# Side-chain changes in an antibody Fv against an ECF sigma factor

The binder covers a helical surface of an ECF-subfamily RNA polymerase sigma-70 factor from Cyclobacteriaceae. Aromatic side chains line much of this surface, with a cluster of glutamates alongside. Structures and outcomes here all come from computation, and none was measured in the lab.

Target sequence: MGNRNQSPNQSTVFDQKTYRKFFEVHFNSVYKRIFFLLNNQEEAEELTQDIFIRIWNRREELSQVENWNAYLLKAATFKAIDYRRKKNDNFVYNDQLDFADEDQDEINQSTEEDRLHLLKKQIDSLPDRCQTIFKLNRYEQMSYADIAKTLDISPKTVENQIGKALKILRKNLLPQLFFGLLQIFH

Starting Fv: VH: QVQLLESGGGLVQPGGSLRLSCAASGFTVSRHPISWVRQAPGKGLEWVSGIYAVLGYTYYADSVKGRFTISRDNSKNTLYLQMNSLRAEDTAVYYCARLEFFPDGTSALAYWGQGTLVTVSS VL: QSVLTQPPSASGTPGQRVTISCSGSSSNIGAYGASWYQQLPGTAPKLLIYKNDERPSGVPDRFSGSKSGTSASLAISGLQSEDEADYYCSASYGSPFRGVFGGGTKLTVL

Numbering is sequential along each chain. At the start, CDR-H2 lies against target Y19, R20 and F23, CDR-H3 against F27, Y31, F35 and F36, CDR-H1 against E42 and E46, and CDR-L3 against F23, E24 and F27. Each round alters the incumbent, the best design so far, and is compared with it.

## Round 1: VH Y52N and G105N

With VH Y52N and G105N, the design ranks far lower. VH Y52 in CDR-H2 packs against target F23, F27 and Q49, whereas G105 in CDR-H3 only grazes target N28. The variant has no reliable pose. Losing the aromatic ring is a plausible cause, though the changes are not separated.

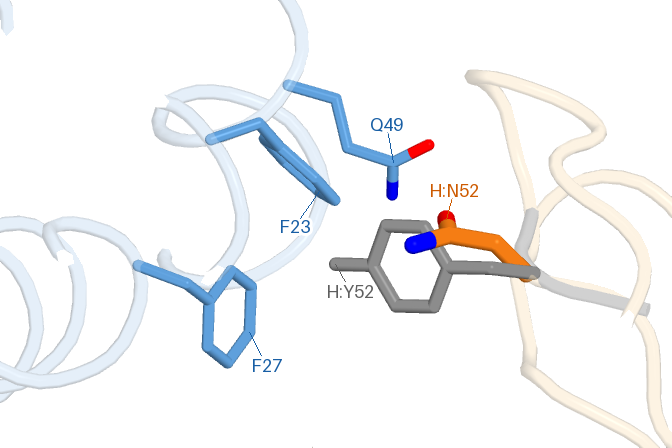
VH Y52N overlaid on the earlier pose, with the old side chain gray, the new one orange, and target F23, F27 and Q49 blue. Only one of the repeated predictions is pictured each time, with dashes for its possible hydrogen bonds; a bond that most other predictions lack is treated as absent in the text.

## Round 2: VH Y57D and VL S95I

Predicted affinity is much lower after VH Y57D and VL S95I. In the incumbent, VH Y57 rests on target Y19, R20 and F23, and VL S95 in CDR-L3 meets target E24. The variant cannot be placed confidently. A short, charged aspartate probably covers the aromatic patch poorly, but isoleucine beside a glutamate may also contribute.

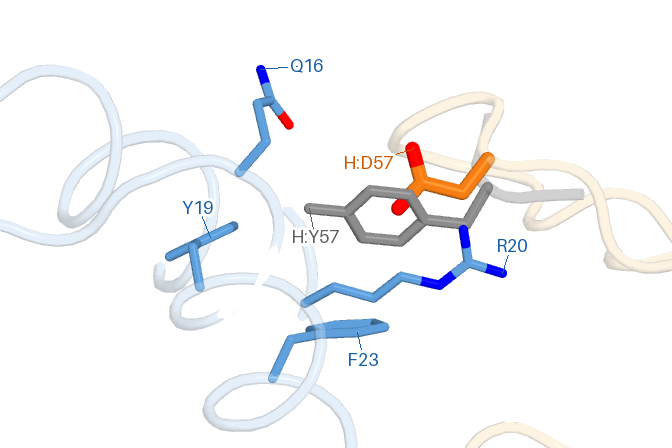
VH Y57D overlaid on the earlier pose, near target Y19, R20 and F23.

## Round 3: VH Y57F and T58S

The VH Y57F and T58S variant ranks higher and becomes the incumbent. F57 keeps the packing on target Y19, R20 and F23, so the tyrosine hydroxyl appears dispensable. S58 retains the hydrogen bond from its backbone to target R20, and neighboring VH Y59 gains packing against target E24. Neither change can be credited alone.

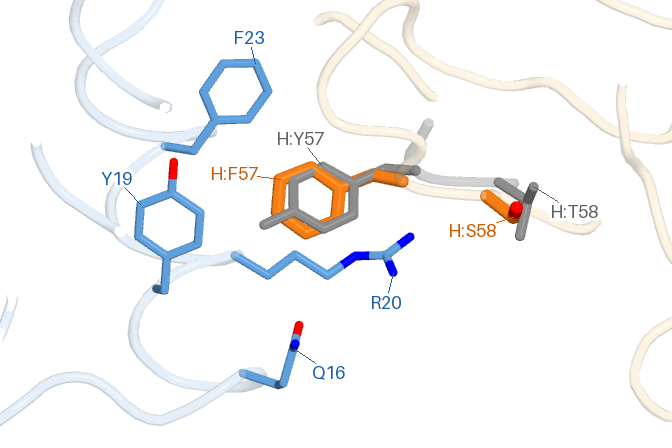
VH Y57F and T58S with target Q16, Y19, R20 and F23.

## Round 4: VL P96T

VL P96T leaves predicted affinity about the same, and the incumbent stays. The CDR-L3 proline contacts target E24 and F27, while threonine contacts F27 and N28. VL F97 also loses its packing on target E24. Proline itself does not seem essential here.

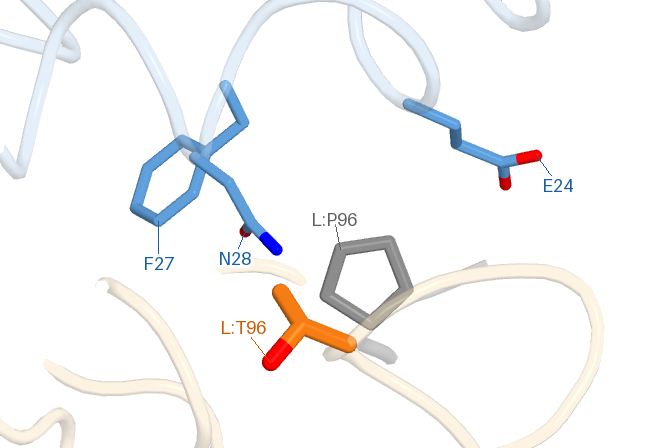
VL P96T beside target E24, F27 and N28.

## Round 5: VH A53G and VL P96R

Combining VH A53G with VL P96R gives a design expected to be a weaker binder. VH A53 makes only marginal contact with target Q49, and VL P96 lies on target E24 and F27. The new pose is uncertain. Glycine may loosen CDR-H2, or arginine may be too bulky for its site despite the nearby glutamate.

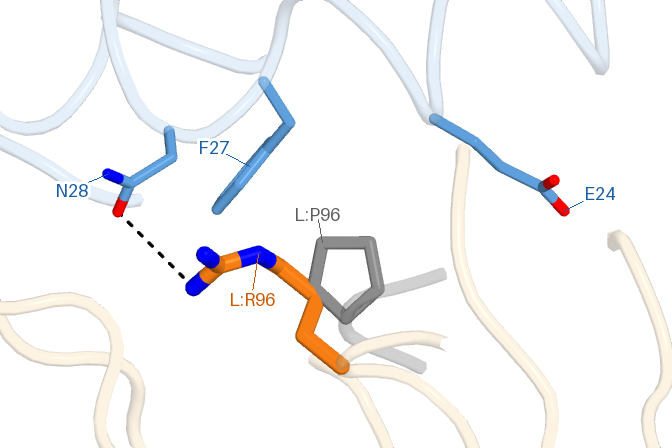
VL P96R with target E24, F27 and N28.

## Round 6: VH F57E and VL P96N

VH F57E together with VL P96N ranks far lower. The changes remove the ring lying on target Y19, R20 and F23 and the proline against E24 and F27, and no dependable pose results. Since threonine is tolerated at VL 96, suspicion falls mainly on VH 57, where a possible charge pair with target R20 seems a poor substitute for aromatic packing.

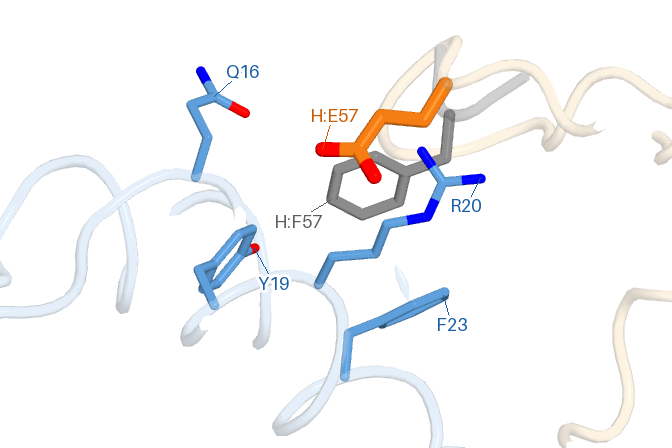
VH F57E superimposed on the earlier pose, near target Y19, R20 and F23.

## Round 7: VH P103R

On its own, VH P103R lowers predicted affinity. This CDR-H3 proline sits against target F35 and F36, and the arginine variant's placement is unclear. A compact, nonpolar ring likely suits these phenylalanines better than a long, charged chain, and it may also hold the loop in shape.

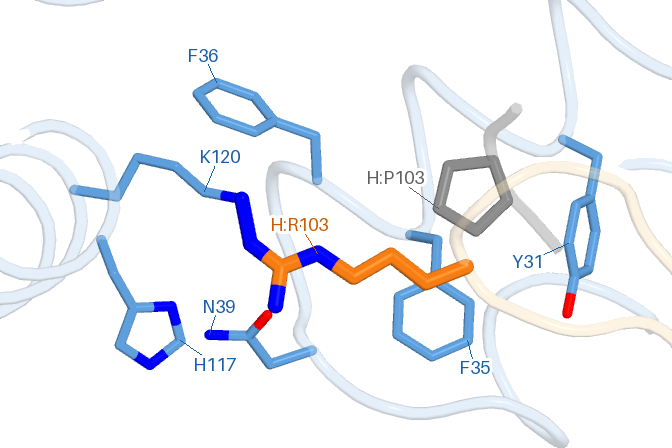
VH P103R with target residues including Y31, F35 and F36.

## Round 8: VH F57S and Y59D

A much weaker binder is expected from VH F57S and Y59D. Besides the packing of F57, the incumbent has Y59 lying along target R20 and E24 and hydrogen bonding to E24. The variant lacks a trustworthy pose. Both rings are gone, and aspartate may be repelled by target E24.

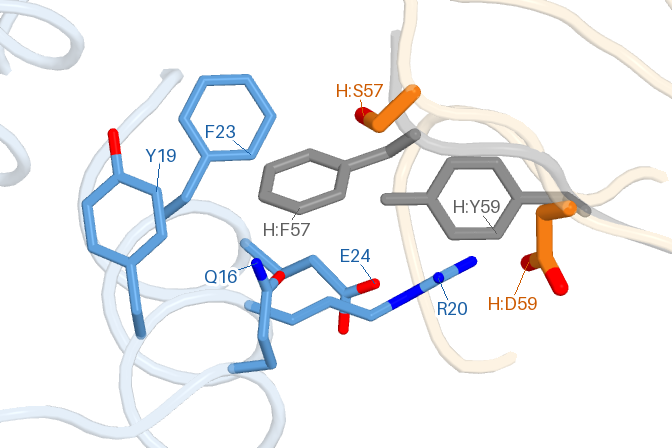
VH F57S and Y59D overlaid on the earlier pose, with target Y19, R20, F23 and E24.

## Round 9: VH R31K and L55N

The design carrying VH R31K and L55N ranks far lower. R31 in CDR-H1 forms a salt bridge with target E46 and hydrogen bonds through its backbone to Q49, while VH L55 packs on target F23 and I53. The new contacts cannot be read with confidence. Lysine preserves the charge, so a polar asparagine on the hydrophobic patch is the likelier, though unproven, cause.

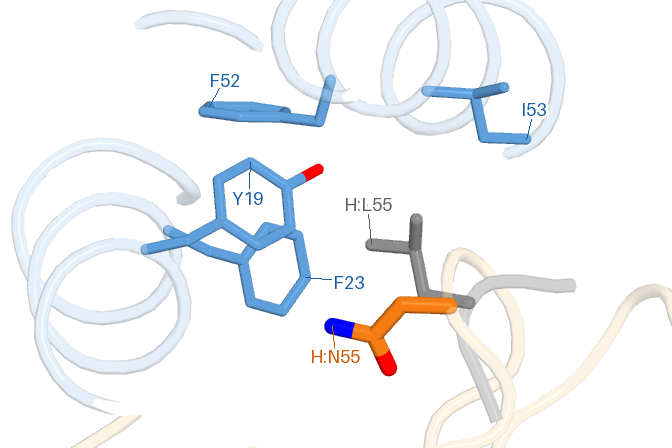
VH L55N superimposed on the earlier pose, near target Y19, F23, F52 and I53.

## Round 10: VH A53H

Predicted affinity is higher with VH A53H, which is carried forward. Where alanine merely brushes target Q49, histidine packs against Y19 and F23 and hydrogen bonds to Y19. A polar ring plausibly fills unused space while supplying a partner for the tyrosine. VH L55 trades target F23 for Y19 and W56, and VH V54 loses its contacts with target Q49.

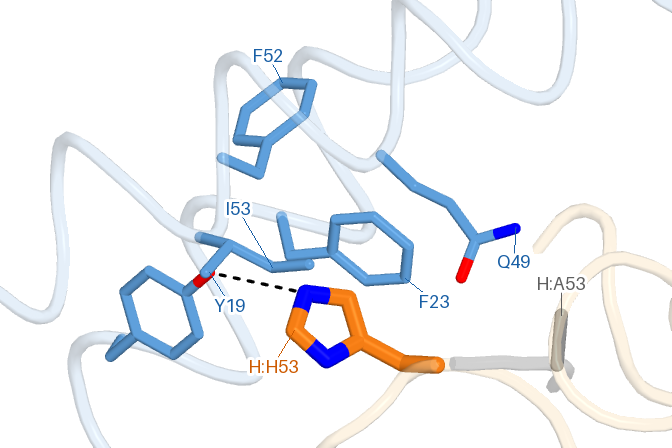
VH A53H among target Y19, F23, Q49, F52 and I53.

## Round 11: VH G105T and VL S95E

After VH G105T and VL S95E, the design ranks lower. Threonine packs on target N28, which glycine scarcely reaches, but VL E95 brings a negative charge close to target E24. The hydrogen bond from VH H32 to target E42 and the contact of VH P103 with target F36 both disappear. Repulsion is a reasonable explanation, although replacing glycine could also strain CDR-H3.

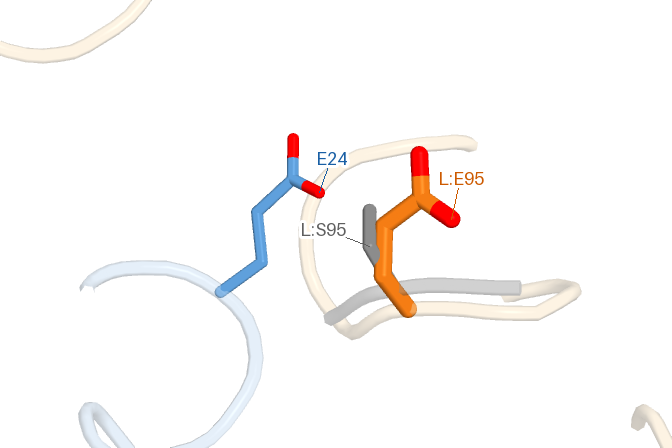
VL S95E next to target E24.

## Round 12: VH Y52M and E100Q

VH Y52M with E100Q is expected to be a weaker binder. Methionine keeps target F23 but gives up F27 and Q49. In CDR-H3, VH Q100 removes a like charge near target E42 and hydrogen bonds to Q41 and E45. However, the pose shifts, and VH H53 loses its hold on target Y19. The lost packing may outweigh any electrostatic benefit.

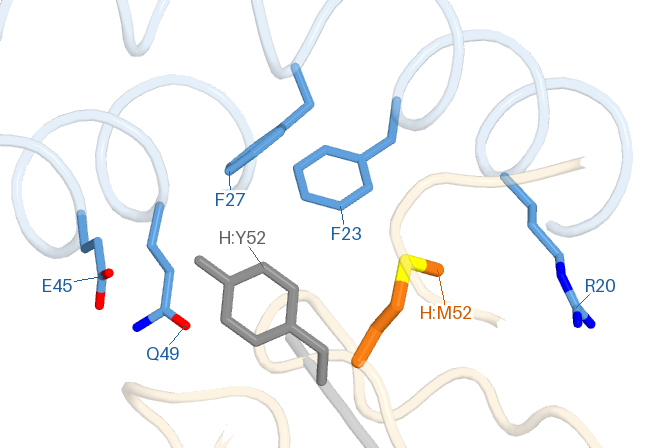
VH Y52M with target R20, F23, F27, E45 and Q49.

## Round 13: VH L55F

The single change VH L55F leaves predicted affinity much lower. Leucine contacts target Y19 and W56, whereas phenylalanine contacts Y19, F52 and I53. VH H53 loses both its packing and its hydrogen bond with target Y19, and VH H32 loses a hydrogen bond to target E45. The larger ring seems to displace its neighbors, which a new contact between VH P103 and target Y31 does not offset.

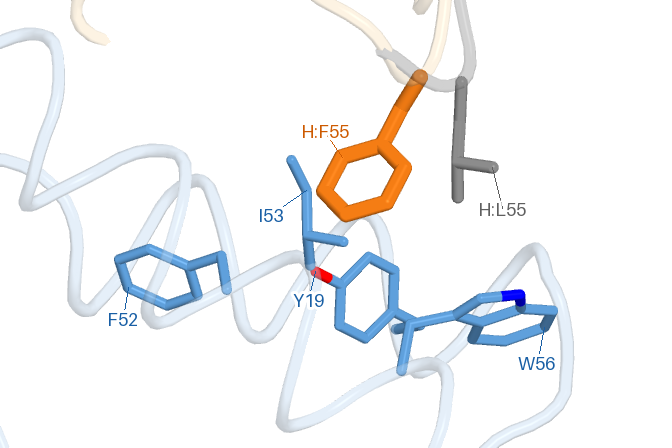
VH L55F among target Y19, F52, I53 and W56.

## Round 14: VH H32R and VL S95T

Together, VH H32R and VL S95T rank higher and give the new incumbent. The CDR-H1 histidine hydrogen bonds to target E42 and E45. Arginine forms salt bridges with E42 and E46 and packs along E45 and E46, and VH R31 gains a hydrogen bond to the backbone of target E46. VL T95 meets target E24 as serine does. Charge pairing is the likely source of the gain, but it is not tested alone.

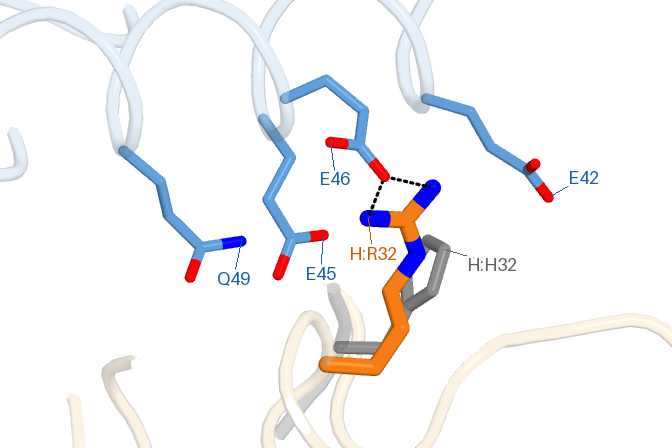
VH H32R with target E42, E45, E46 and Q49.

## Round 15: VH E100Q and D104G

With VH E100Q and D104G, the ranking is essentially unchanged, so neither is kept. VH E100 hydrogen bonds to target Q41, whereas Q100 packs on target F99, as VL Y50 now does too. Position 104 has no consistent target contact either way. VH F101 loses its backbone hydrogen bond to target Q41, and VH P103 leaves target K32. Gains and losses appear to cancel.

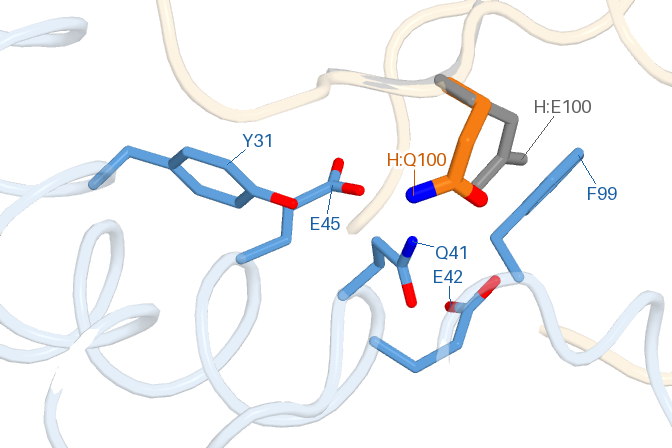
VH E100Q, with the old binder overlaid on the new pose, near target Q41, E42, E45 and F99.

## What the target wants from a binder

The best design comes from round 14 and carries VH H32R, A53H, Y57F and T58S with VL S95T. It ranks far higher than the start, and its predicted interface is moderately confident.

Final Fv: VH: QVQLLESGGGLVQPGGSLRLSCAASGFTVSRRPISWVRQAPGKGLEWVSGIYHVLGFSYYADSVKGRFTISRDNSKNTLYLQMNSLRAEDTAVYYCARLEFFPDGTSALAYWGQGTLVTVSS VL: QSVLTQPPSASGTPGQRVTISCSGSSSNIGAYGASWYQQLPGTAPKLLIYKNDERPSGVPDRFSGSKSGTSASLAISGLQSEDEADYYCSASYGTPFRGVFGGGTKLTVL

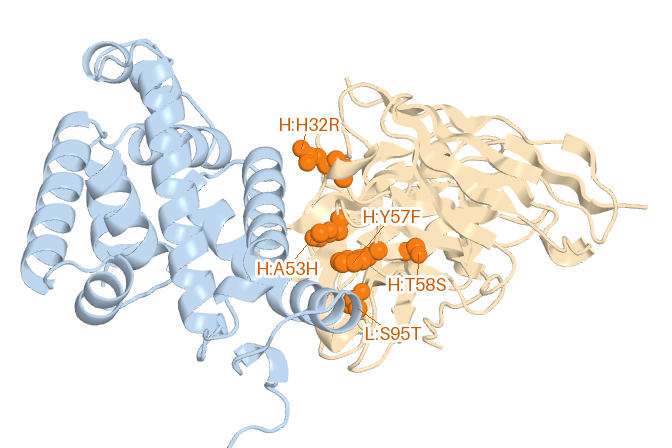
The whole final complex, with the target pale blue, the binder pale orange, and side chains that differ from the start as orange spheres.

The predictions favor rings over target Y19, R20, F23, E24 and F27: tyrosine at VH 52 and 59, histidine at VH 53, and phenylalanine at VH 57. VH F101 and VL F97 add aromatic packing, though neither is varied. Leucine is preferred at VH 55, against target Y19 and W56, and proline at VH 103, against F35 and F36. Arginines at VH 31, 32 and 98 pair with the acidic stretch of target E42, E46 and D50. Small hydroxyl side chains appear to suit VL 95 beside target E24.

The clearest changes to avoid, each tested alone, are phenylalanine at VH 55 and arginine at VH 103. Paired changes also argue against replacing the rings at VH 52, 57 and 59 with nonaromatic side chains, making VH 55 polar, or placing an acid beside target E24.